# Tuning a minibinder for Cas8b1/Cst1

The target is the type I-B CRISPR-associated protein Cas8b1/Cst1 from a Gammaproteobacteria bacterium, possibly just one domain of it.

Target sequence: MKEKYEGSCHCGKVRFEAELDPADALVCDCSICTKKGVVIGRLDEEDFTLLTPLEELTLYQFNKRIAKHYFCPVCGIHTFNRPRSAPERWVVNLRCLAGIDLAAIEPQQIHGSQLD

Starting binder, 87 residues: GPYYNEENEEENEEFFEMARDAMTEYFIQQGMDPANARFYAEEVARSPDMREFARRNRGRPPSLEFVADFIEEEDGGNLSDLQDYVV

Co-folded model of the target and the binder:
């Protein structure tokens, strides 16, 4: 069931709101995801509200440079990204969500390391 | 139906399911683990890139050859670029 969360980086510069179902969480063993330490939450565009101007975040892209990975420019935390499969949608780092109980979640494991 | 219909998206469920299945087989043939192949095929088959390719290739069913051509045209046959579809 979808729940509303407030999200932020560690230092508070990046702030957003997300509505998602924690049961839909993913984790991936590819190099970018393991280095981010991300727990992946996918959501529709209407379920995401960015409170910090997007241009203030650090953008990282690789491969085809279609997917957009965003990080706090101050504390370096990965907060969210736009995936190539649905560039109009957002993917958020569930570790950034206030009050989410990550220990209660059994994320689906994605084996992206095959593609490194 | 098994052919992409750009004017009625509701008719495309069979096309996307066939494209996903063909793409899963293609990825397996390229050496990808079957469960992983199915996951990425799900992400790719419904993507904007696939929809545009299907529109340019209307009248072609989503065969193994169709999906192989898609991967060649979009990514030059390079499967490492599939990571962009998800994260």
């Amino acid at each position: 069931m979808k729940e509303k969360y407030e999200g932020s980086c560690h230092c508070g510069k990046v702030r957003f709101e997300a509505e998602l179902d924690p049961a839909d969480a993913l984790v991936c063993d590819c190099s970018i995801c393991t280095k981010k330490g991300v727990v992946i939450g996918r959501l529709d565009e209407e379920d995401f509200t960015l409170l910090t101007p997007l241009e203030e975040l650090t953008l990282y892209q690789f491969n085809k440079r279609i997917a957009k990975h965003y990080f706090c420019p101050v504390c370096g935390i990965h907060t969210f990204n736009r995936p190539r499969s649905a560039p109009e949608r957002w993917v958020v780092n569930l570790r950034c969500l206030a009050g989410i109980d990550l220990a209660a979640i059994e994320p689906q494991q994605i084996h992206g390391s095959q593609l490194d | 139906g098994p052919y992409y219909n750009e004017e009625n998206e509701e008719e495309n469920e069979e096309f996307f399911e066939m494209a996903r299945d063909a793409m899963t087989e293609y990825f397996i043939q390229q050496g990808m683990d079957p469960a992983n192949a199915r996951f990425y095929a799900e992400e790719v088959a419904r993507s904007p890139d696939m929809r545009e390719f299907a529109r340019r290739n209307r009248g072609r069913p989503p065969s193994l050859e169709f999906v192989a051509d898609f991967i060649e045209e979009e990514d030059g046959g390079n499967l490492s670029d599939l990571q962009d579809y998800v994260v």

The site is mostly loops. One stretch of the target, Ile110 to Asp116, meets the binder's second helix, the loop before it and the last helix. That last helix also lies against the target's Asn63, Lys64, Arg84 and Ser85. Nearby, binder Glu43 pairs with target Arg42, and binder Asp49 with target Arg84.

Every structure and binding effect here is computed, not measured. Each mutant is made from, and compared with, the best design so far, called the working design. Swaps and headings always refer to binder residues.

## Mutant 1: positions 33 and 82

Swapping aspartate 33 to asparagine and leucine 82 to glutamate makes predicted affinity much lower. In the starting binder, Asp33 makes a backbone hydrogen bond with target Gln114, and Leu82 rests on target Leu115. The mutant has no reliable pose to inspect, but a charge is plausibly a poor partner for that leucine.

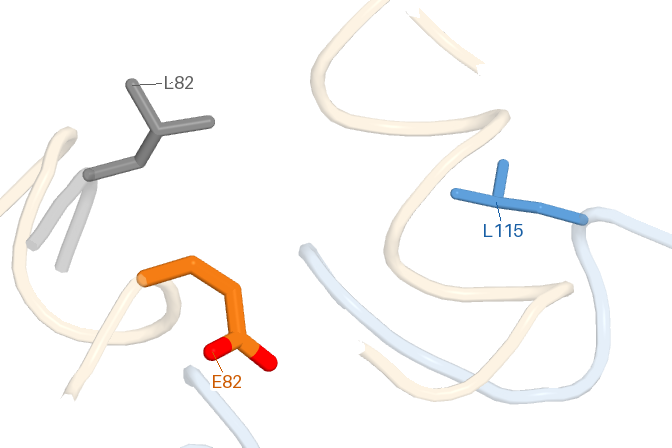
Leucine 82 to glutamate beside target Leu115, with the old side chain gray, the new one orange and the target blue. Throughout, dashed lines are the polar contacts of just the one model drawn; the text goes by what most predictions agree on, which may be fewer bonds.

## Mutant 2: positions 36, 40 and 82

With asparagine 36 to aspartate, tyrosine 40 to asparagine and leucine 82 to phenylalanine, predicted affinity is far lower. Binder Asn36 hydrogen-bonds to target His111 and Gln114, while binder Tyr40 covers target Ile110, Gly112 and Leu115. The model cannot place the mutant confidently, perhaps because losing the ring leaves that patch uncovered.

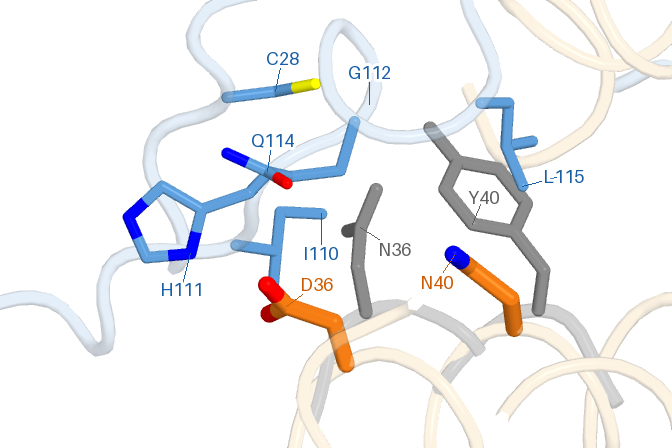
Asparagine 36 to aspartate and tyrosine 40 to asparagine, near target Ile110, His111, Gln114 and Leu115.

## Mutant 3: positions 36 and 80

Asparagine 36 to phenylalanine plus serine 80 to valine gives a much lower predicted affinity. Phenylalanine cannot make the asparagine's side-chain hydrogen bonds, and valine may disturb the backbone hydrogen bond between binder Ser80 and target Asn63. No dependable pose emerges, and either swap could be responsible.

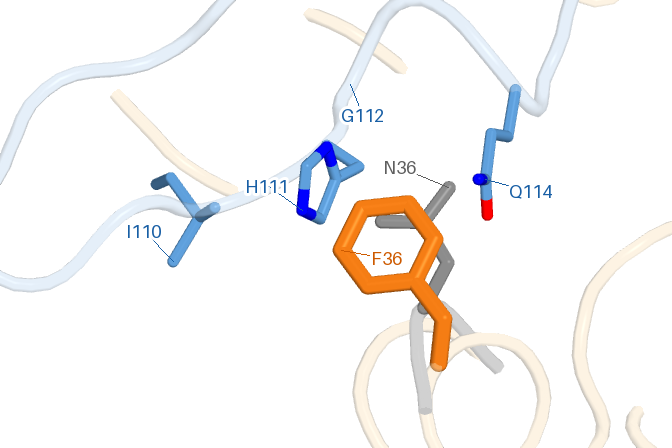
Asparagine 36 to phenylalanine, with target Ile110, His111, Gly112 and Gln114.

## Mutant 4: positions 40 and 84

For tyrosine 40 to tryptophan and aspartate 84 to glutamate, predicted affinity is higher. Binder Trp40 keeps the tyrosine's contact with target Gly112 and Leu115, though not Ile110. Binder Asp84 lay against target Asn63 and Arg84 and hydrogen-bonded to the Lys64 backbone. The glutamate instead reaches target Phe62 and Ala67 and hydrogen-bonds to His69, keeping the backbone link to Arg84.

The extra carbon may let the acid sit deeper in this loop, although the tryptophan could share the credit. Both swaps enter the working design.

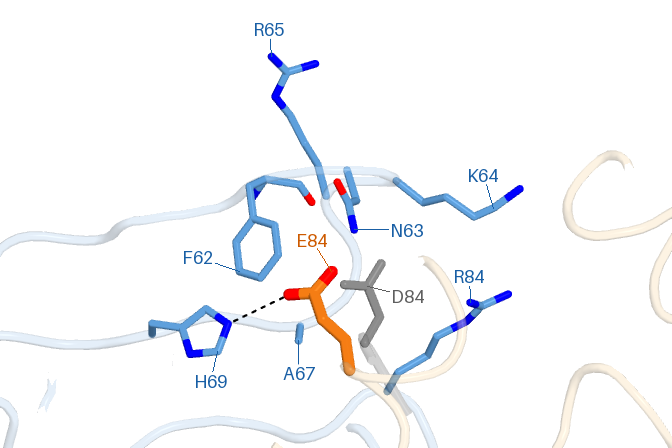
Aspartate 84 to glutamate, among target Phe62, Asn63, Lys64, Ala67, His69 and Arg84.

## Mutant 5: positions 75 and 83

Aspartate 75 to glutamate and glutamine 83 to asparagine leave predicted affinity lower. Binder Asp75 forms salt bridges with target Lys64 and Arg84, and the glutamate keeps only the latter. Binder Asn83 picks up target Cys30 but loses the glutamine's hydrogen bond to target Asp116. Both swaps seem to preserve the polar group while misplacing it.

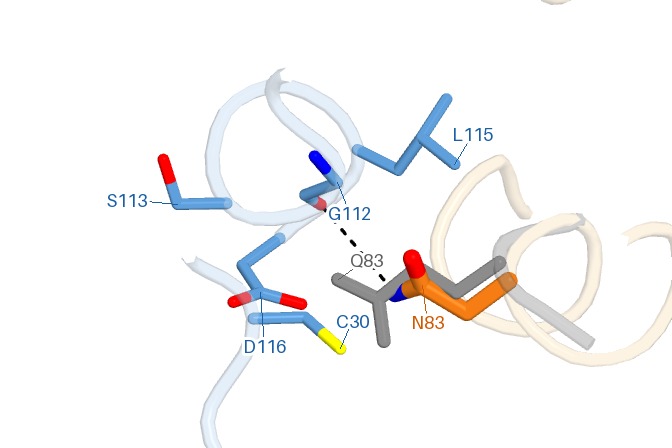
Glutamine 83 to asparagine, with target Cys30, Gly112, Leu115 and Asp116.

## Mutant 6: positions 27 and 84

Changing phenylalanine 27 to alanine and glutamate 84 to serine lowers predicted affinity sharply, and the pose becomes uncertain. Serine is probably too short to span the target loop as glutamate does. Binder Phe27 only grazes target Leu115, but its ring may support the binder's own fold.

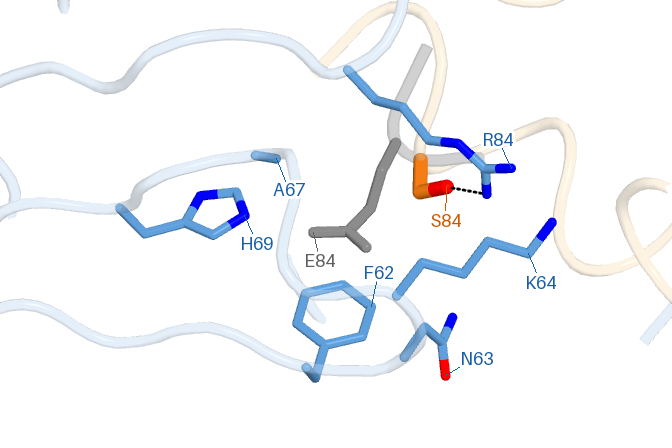
Glutamate 84 to serine, near target Phe62, Ala67, His69 and Arg84.

## Mutant 7: positions 74 and 75

With glutamate 74 to arginine and aspartate 75 to valine, predicted affinity is lower. Binder residue 74 moves its backbone hydrogen bond from target Lys64 to Arg84, bringing positive charges close together. Binder Val75 gives up the aspartate's salt bridges and just brushes Lys64. Repulsion may contribute, and a new salt bridge from binder Asp81 to that lysine apparently does not compensate.

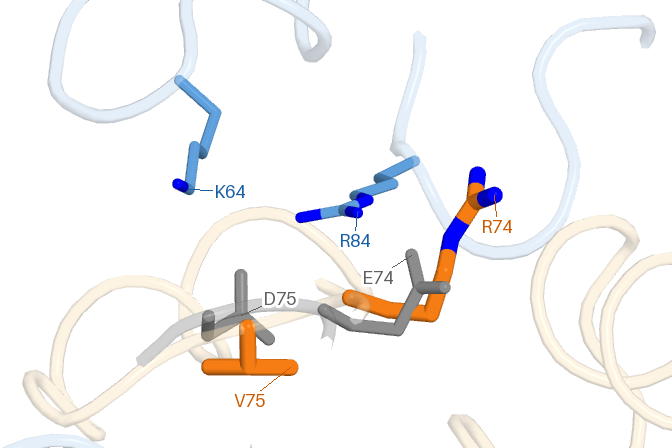
Glutamate 74 to arginine and aspartate 75 to valine, facing target Lys64 and Arg84.

## Mutant 8: positions 36, 75 and 83

Asparagine 36 to phenylalanine, aspartate 75 to leucine and glutamine 83 to leucine together yield a higher predicted affinity. Binder Phe36 trades hydrogen bonds for packing along target Gln109, Ile110 and His111. Binder Leu83 also sheds hydrogen bonds, adding target Cys30 and Phe62 to its contacts with Gly112 and Leu115. Meanwhile, binder Trp40 gains packing and a hydrogen bond at target Ile110.

Covering nonpolar surface may outweigh the lost polar contacts. Binder Leu75 hardly meets the target, so the aspartate's salt bridges look dispensable here. Phe36 also appeared in mutant 3, which suggests that Val80 or the earlier background was the trouble there. All three swaps join the working design.

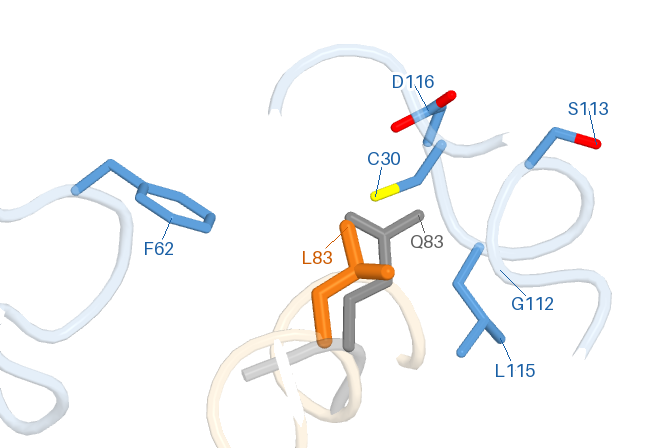
Glutamine 83 to leucine, among target Cys30, Phe62, Gly112, Leu115 and Asp116.

## Mutant 9: positions 47 and 84

Serine 47 to glycine with glutamate 84 to methionine gives far lower predicted affinity and no trustworthy pose. In the working design, binder Glu84 now hydrogen-bonds to the backbone of target Lys64, Ile66 and Ala67. Methionine has the reach but lacks a carboxylate, the likely requirement. Glycine also removes the side chain that rests on target Ser85.

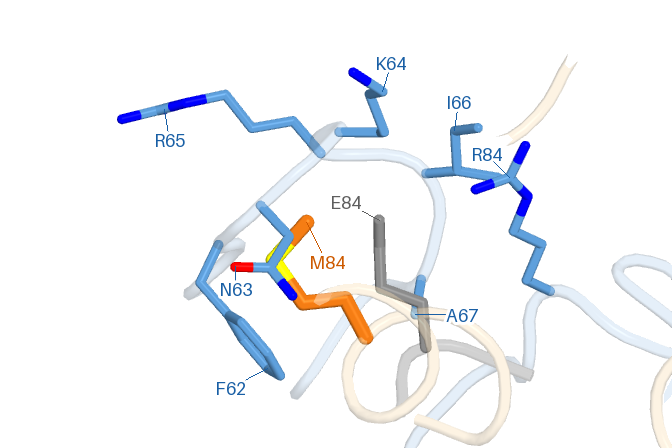
Glutamate 84 to methionine, overlaid on the earlier design's pose near target Lys64, Ile66, Ala67 and Arg84.

## Mutant 10: positions 12, 84 and 86

After asparagine 12 to aspartate, glutamate 84 to aspartate and valine 86 to isoleucine, predicted affinity is much lower. Binder residue 12 has no lasting target contact either way, and residue 86 shifts from target Ile110 to Ile40. Binder Asp84 still touches target Ala67 and Arg84 but loses the hydrogen bonds to the Lys64 to Ala67 loop. This suggests that length matters as well as charge.

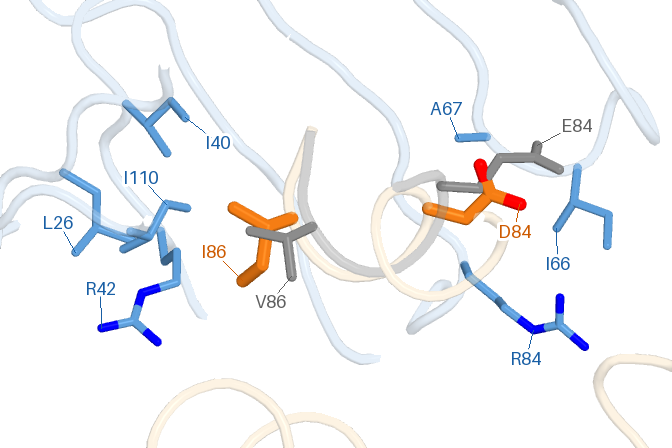
Glutamate 84 to aspartate and valine 86 to isoleucine, with target Ile40, Ile66, Ala67, Arg84 and Ile110.

## Mutant 11: positions 32 and 82

Methionine 32 to phenylalanine and leucine 82 to proline send predicted affinity far lower. Binder Phe32 extends the methionine's contact with target Gln114 to Gly112 and Ser113, but binder Pro82 leaves target Leu115 and merely skims Gly112. The pose shifts, and binder Trp40 loses its hydrogen bond to target Ile110. Proline may distort the last helix as well as removing the leucine's packing.

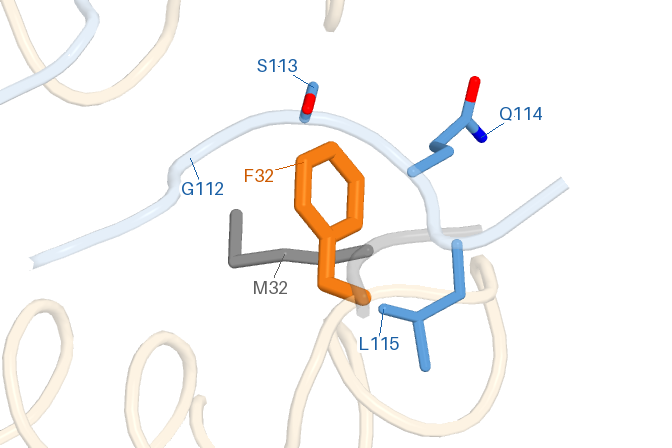
Methionine 32 to phenylalanine, beside target Gly112, Ser113, Gln114 and Leu115.

## Mutant 12: positions 47 and 82

Swap serine 47 to aspartate and leucine 82 to isoleucine, and predicted affinity is much lower. Binder Asp47 exchanges contact with target Ser85 for a salt bridge to target Arg84, and binder Ile82 still sits on target Leu115. Elsewhere, binder Leu83 loses target Phe62, binder Asp81 loses its salt bridge, and binder Arg46 nears the like-charged target Arg89. These changes may contribute, but they do not clearly explain so large a drop.

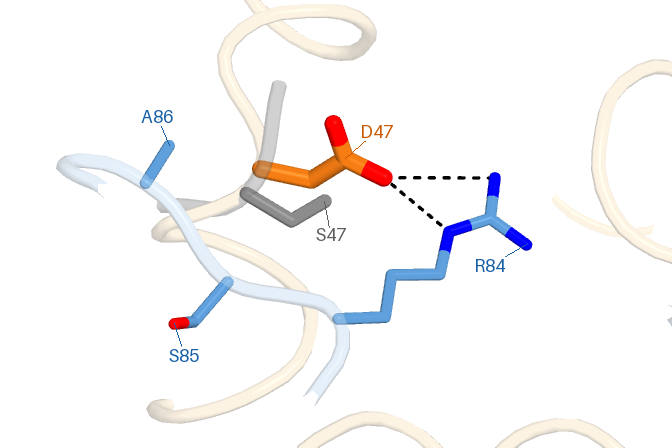
Serine 47 to aspartate, next to target Arg84, Ser85 and Ala86.

## Mutant 13: positions 39, 47 and 84

The combination of phenylalanine 39 to lysine, serine 47 to leucine and glutamate 84 to tyrosine has far lower predicted affinity. Binder Phe39 covers target Leu26 and Ile110, nonpolar partners unlikely to suit lysine. The other swaps add bulk beside target Ser85 and replace the loop-binding acid with a ring. With no convincing pose, the cause stays open.

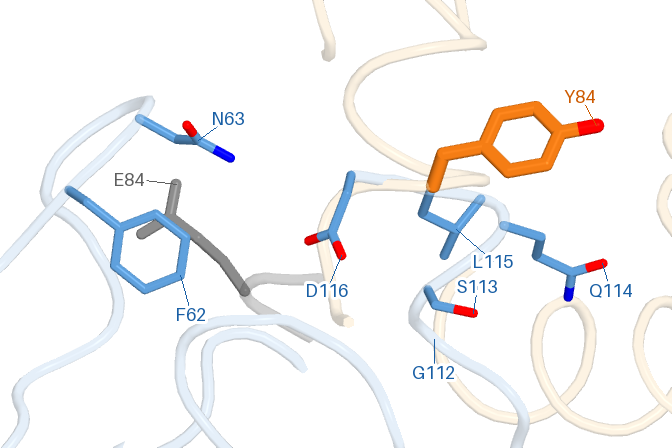
Glutamate 84 to tyrosine, overlaid on the earlier design's pose with target Phe62, Asn63, Gly112 and Leu115.

## Mutant 14: positions 33, 74 and 85

For aspartate 33 to histidine, glutamate 74 to tryptophan and tyrosine 85 to leucine, predicted affinity is much lower and the placement unresolved. Binder Glu74 is now peripheral, while Asp33 still links to target Gln114. Binder Tyr85 both packs against and hydrogen-bonds with target Arg84 and Ser85. Leucine has neither its ring nor its hydroxyl, a plausible cost.

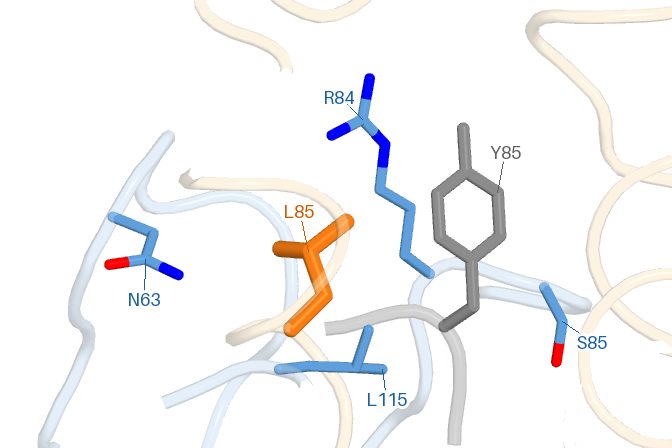
Tyrosine 85 to leucine, overlaid on the earlier design's pose near target Asn63, Arg84, Ser85 and Leu115.

## Mutant 15: positions 33 and 85

Aspartate 33 to asparagine and tyrosine 85 to histidine result in far lower predicted affinity, without a reliable pose. Histidine keeps a ring but may not match the tyrosine's reach along target Arg84. Binder Asp33 has also changed in both mutants that alter Tyr85, so their roles cannot be separated.

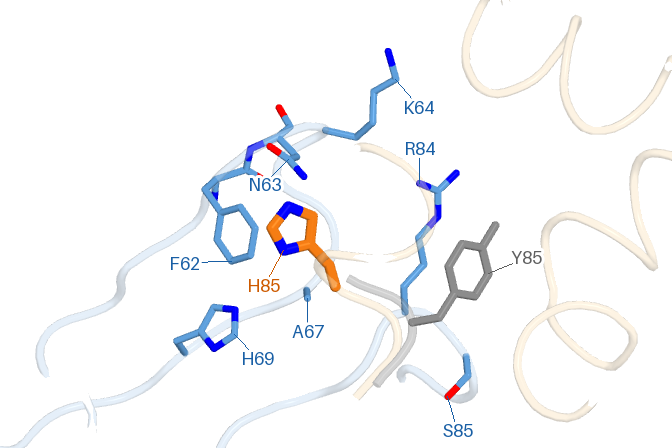
Tyrosine 85 to histidine, overlaid on the earlier design's pose near target Asn63, Lys64, Arg84 and Ser85.

## Mutant 16: positions 39 and 84

With phenylalanine 39 to methionine and glutamate 84 to lysine, predicted affinity falls much lower. The model finds no secure arrangement. Methionine stays nonpolar but offers target Leu26 and Ile110 no flat ring. Lysine cannot accept hydrogen bonds from the target's backbone, and its charge may clash with target Lys64 and Arg84.

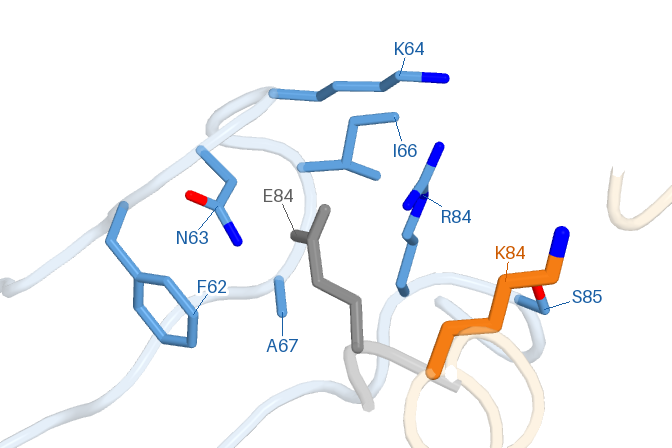
Glutamate 84 to lysine, among target Lys64, Ile66, Ala67 and Arg84.

## Mutant 17: positions 79 and 84

Leucine 79 to alanine plus glutamate 84 to phenylalanine makes predicted affinity far lower and leaves the pose in doubt. Binder Leu79 only lightly touches target Leu115, so position 84 is the likelier cause. A phenyl ring offers the target loop's backbone no hydrogen-bond partner.

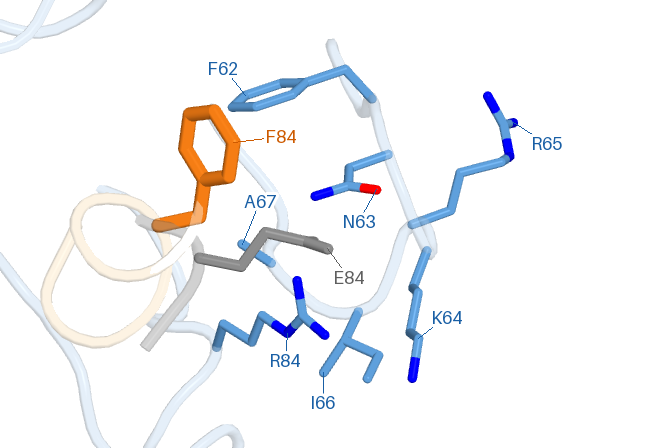
Glutamate 84 to phenylalanine, with target Phe62, Lys64, Ile66, Ala67 and Arg84.

## Mutant 18: positions 81 and 84

Taking aspartate 81 to tyrosine and glutamate 84 to tyrosine gives much lower predicted affinity, with no well-defined complex. Binder Asp81 forms a salt bridge with target Lys64, whose backbone binds the binder's Glu84. Replacing both acids with bulky rings probably undoes the hold on this loop.

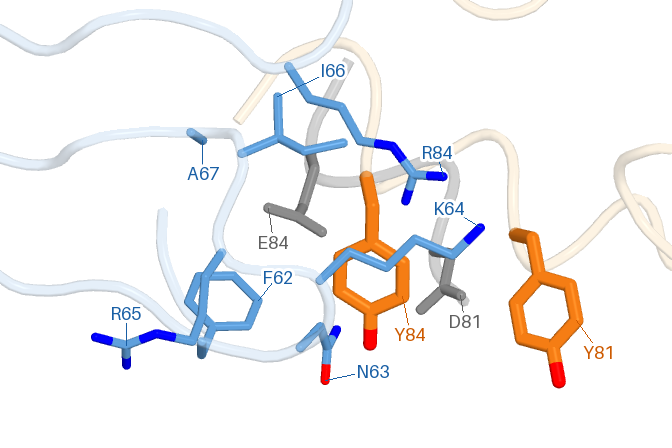
Aspartate 81 to tyrosine and glutamate 84 to tyrosine, near target Asn63, Lys64, Ala67 and Arg84.

## Mutant 19: positions 39, 40 and 83

Under phenylalanine 39 to asparagine, tryptophan 40 to tyrosine and leucine 83 to tyrosine, predicted affinity is far lower. The first two swaps shrink the binder's cover over target Ile110, and the third may crowd the space between target Cys30, Phe62 and Leu115. The mutant cannot be placed with confidence, so these remain guesses.

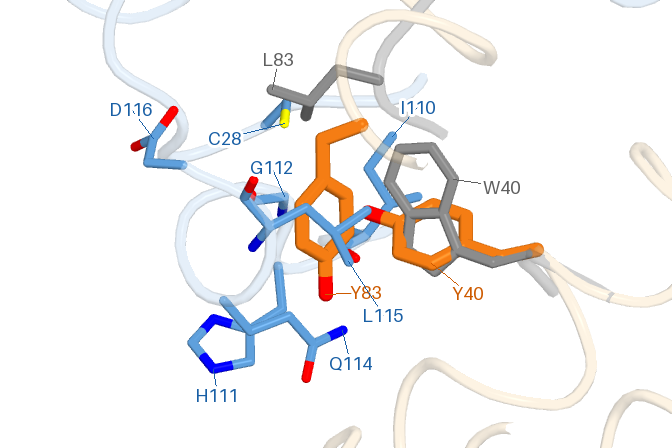
Tryptophan 40 to tyrosine and leucine 83 to tyrosine, overlaid on the earlier design's pose near target Ile110, Gly112 and Leu115.

## The final design

The best design overall is mutant 8, carrying Phe36, Trp40, Leu75, Leu83 and Glu84. Its interface is modelled with confidence, and its predicted affinity is much higher than the starting binder's.

Final sequence: GPYYNEENEEENEEFFEMARDAMTEYFIQQGMDPAFARFWAEEVARSPDMREFARRNRGRPPSLEFVADFIEEELGGNLSDLLEYVV

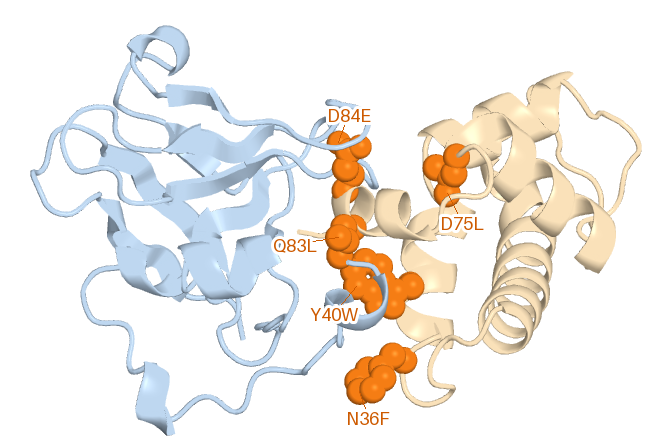
The whole final complex, with the target pale blue, the binder pale orange and the side chains that differ from the start as orange spheres.

## What this target wants

Every mutant combines swaps, so preferences at single positions are inferences. The predictions favor nonpolar cover over target Ile110 and Leu115 and their neighbors: aromatic rings at binder positions 36, 39 and 40, and leucines at 82 and 83. Even isoleucine at 82 comes with a large predicted loss.

They also favor glutamate at binder position 84, whose length and carboxylate appear to suit the backbone of target Lys64 to Ala67. Around it, the favored design keeps binder Asp81 against target Lys64, and binder Tyr85 and Ser47 against target Ser85. It also retains binder Asp33 by target Gln114, and the salt bridges from binder Glu43 and Asp49. An acid at binder position 75 seems optional.

The predictions argue against shorter, nonpolar, aromatic or positive replacements for binder Glu84, charges on the nonpolar patch, proline in the last helix, and extra positive charge beside target Arg84.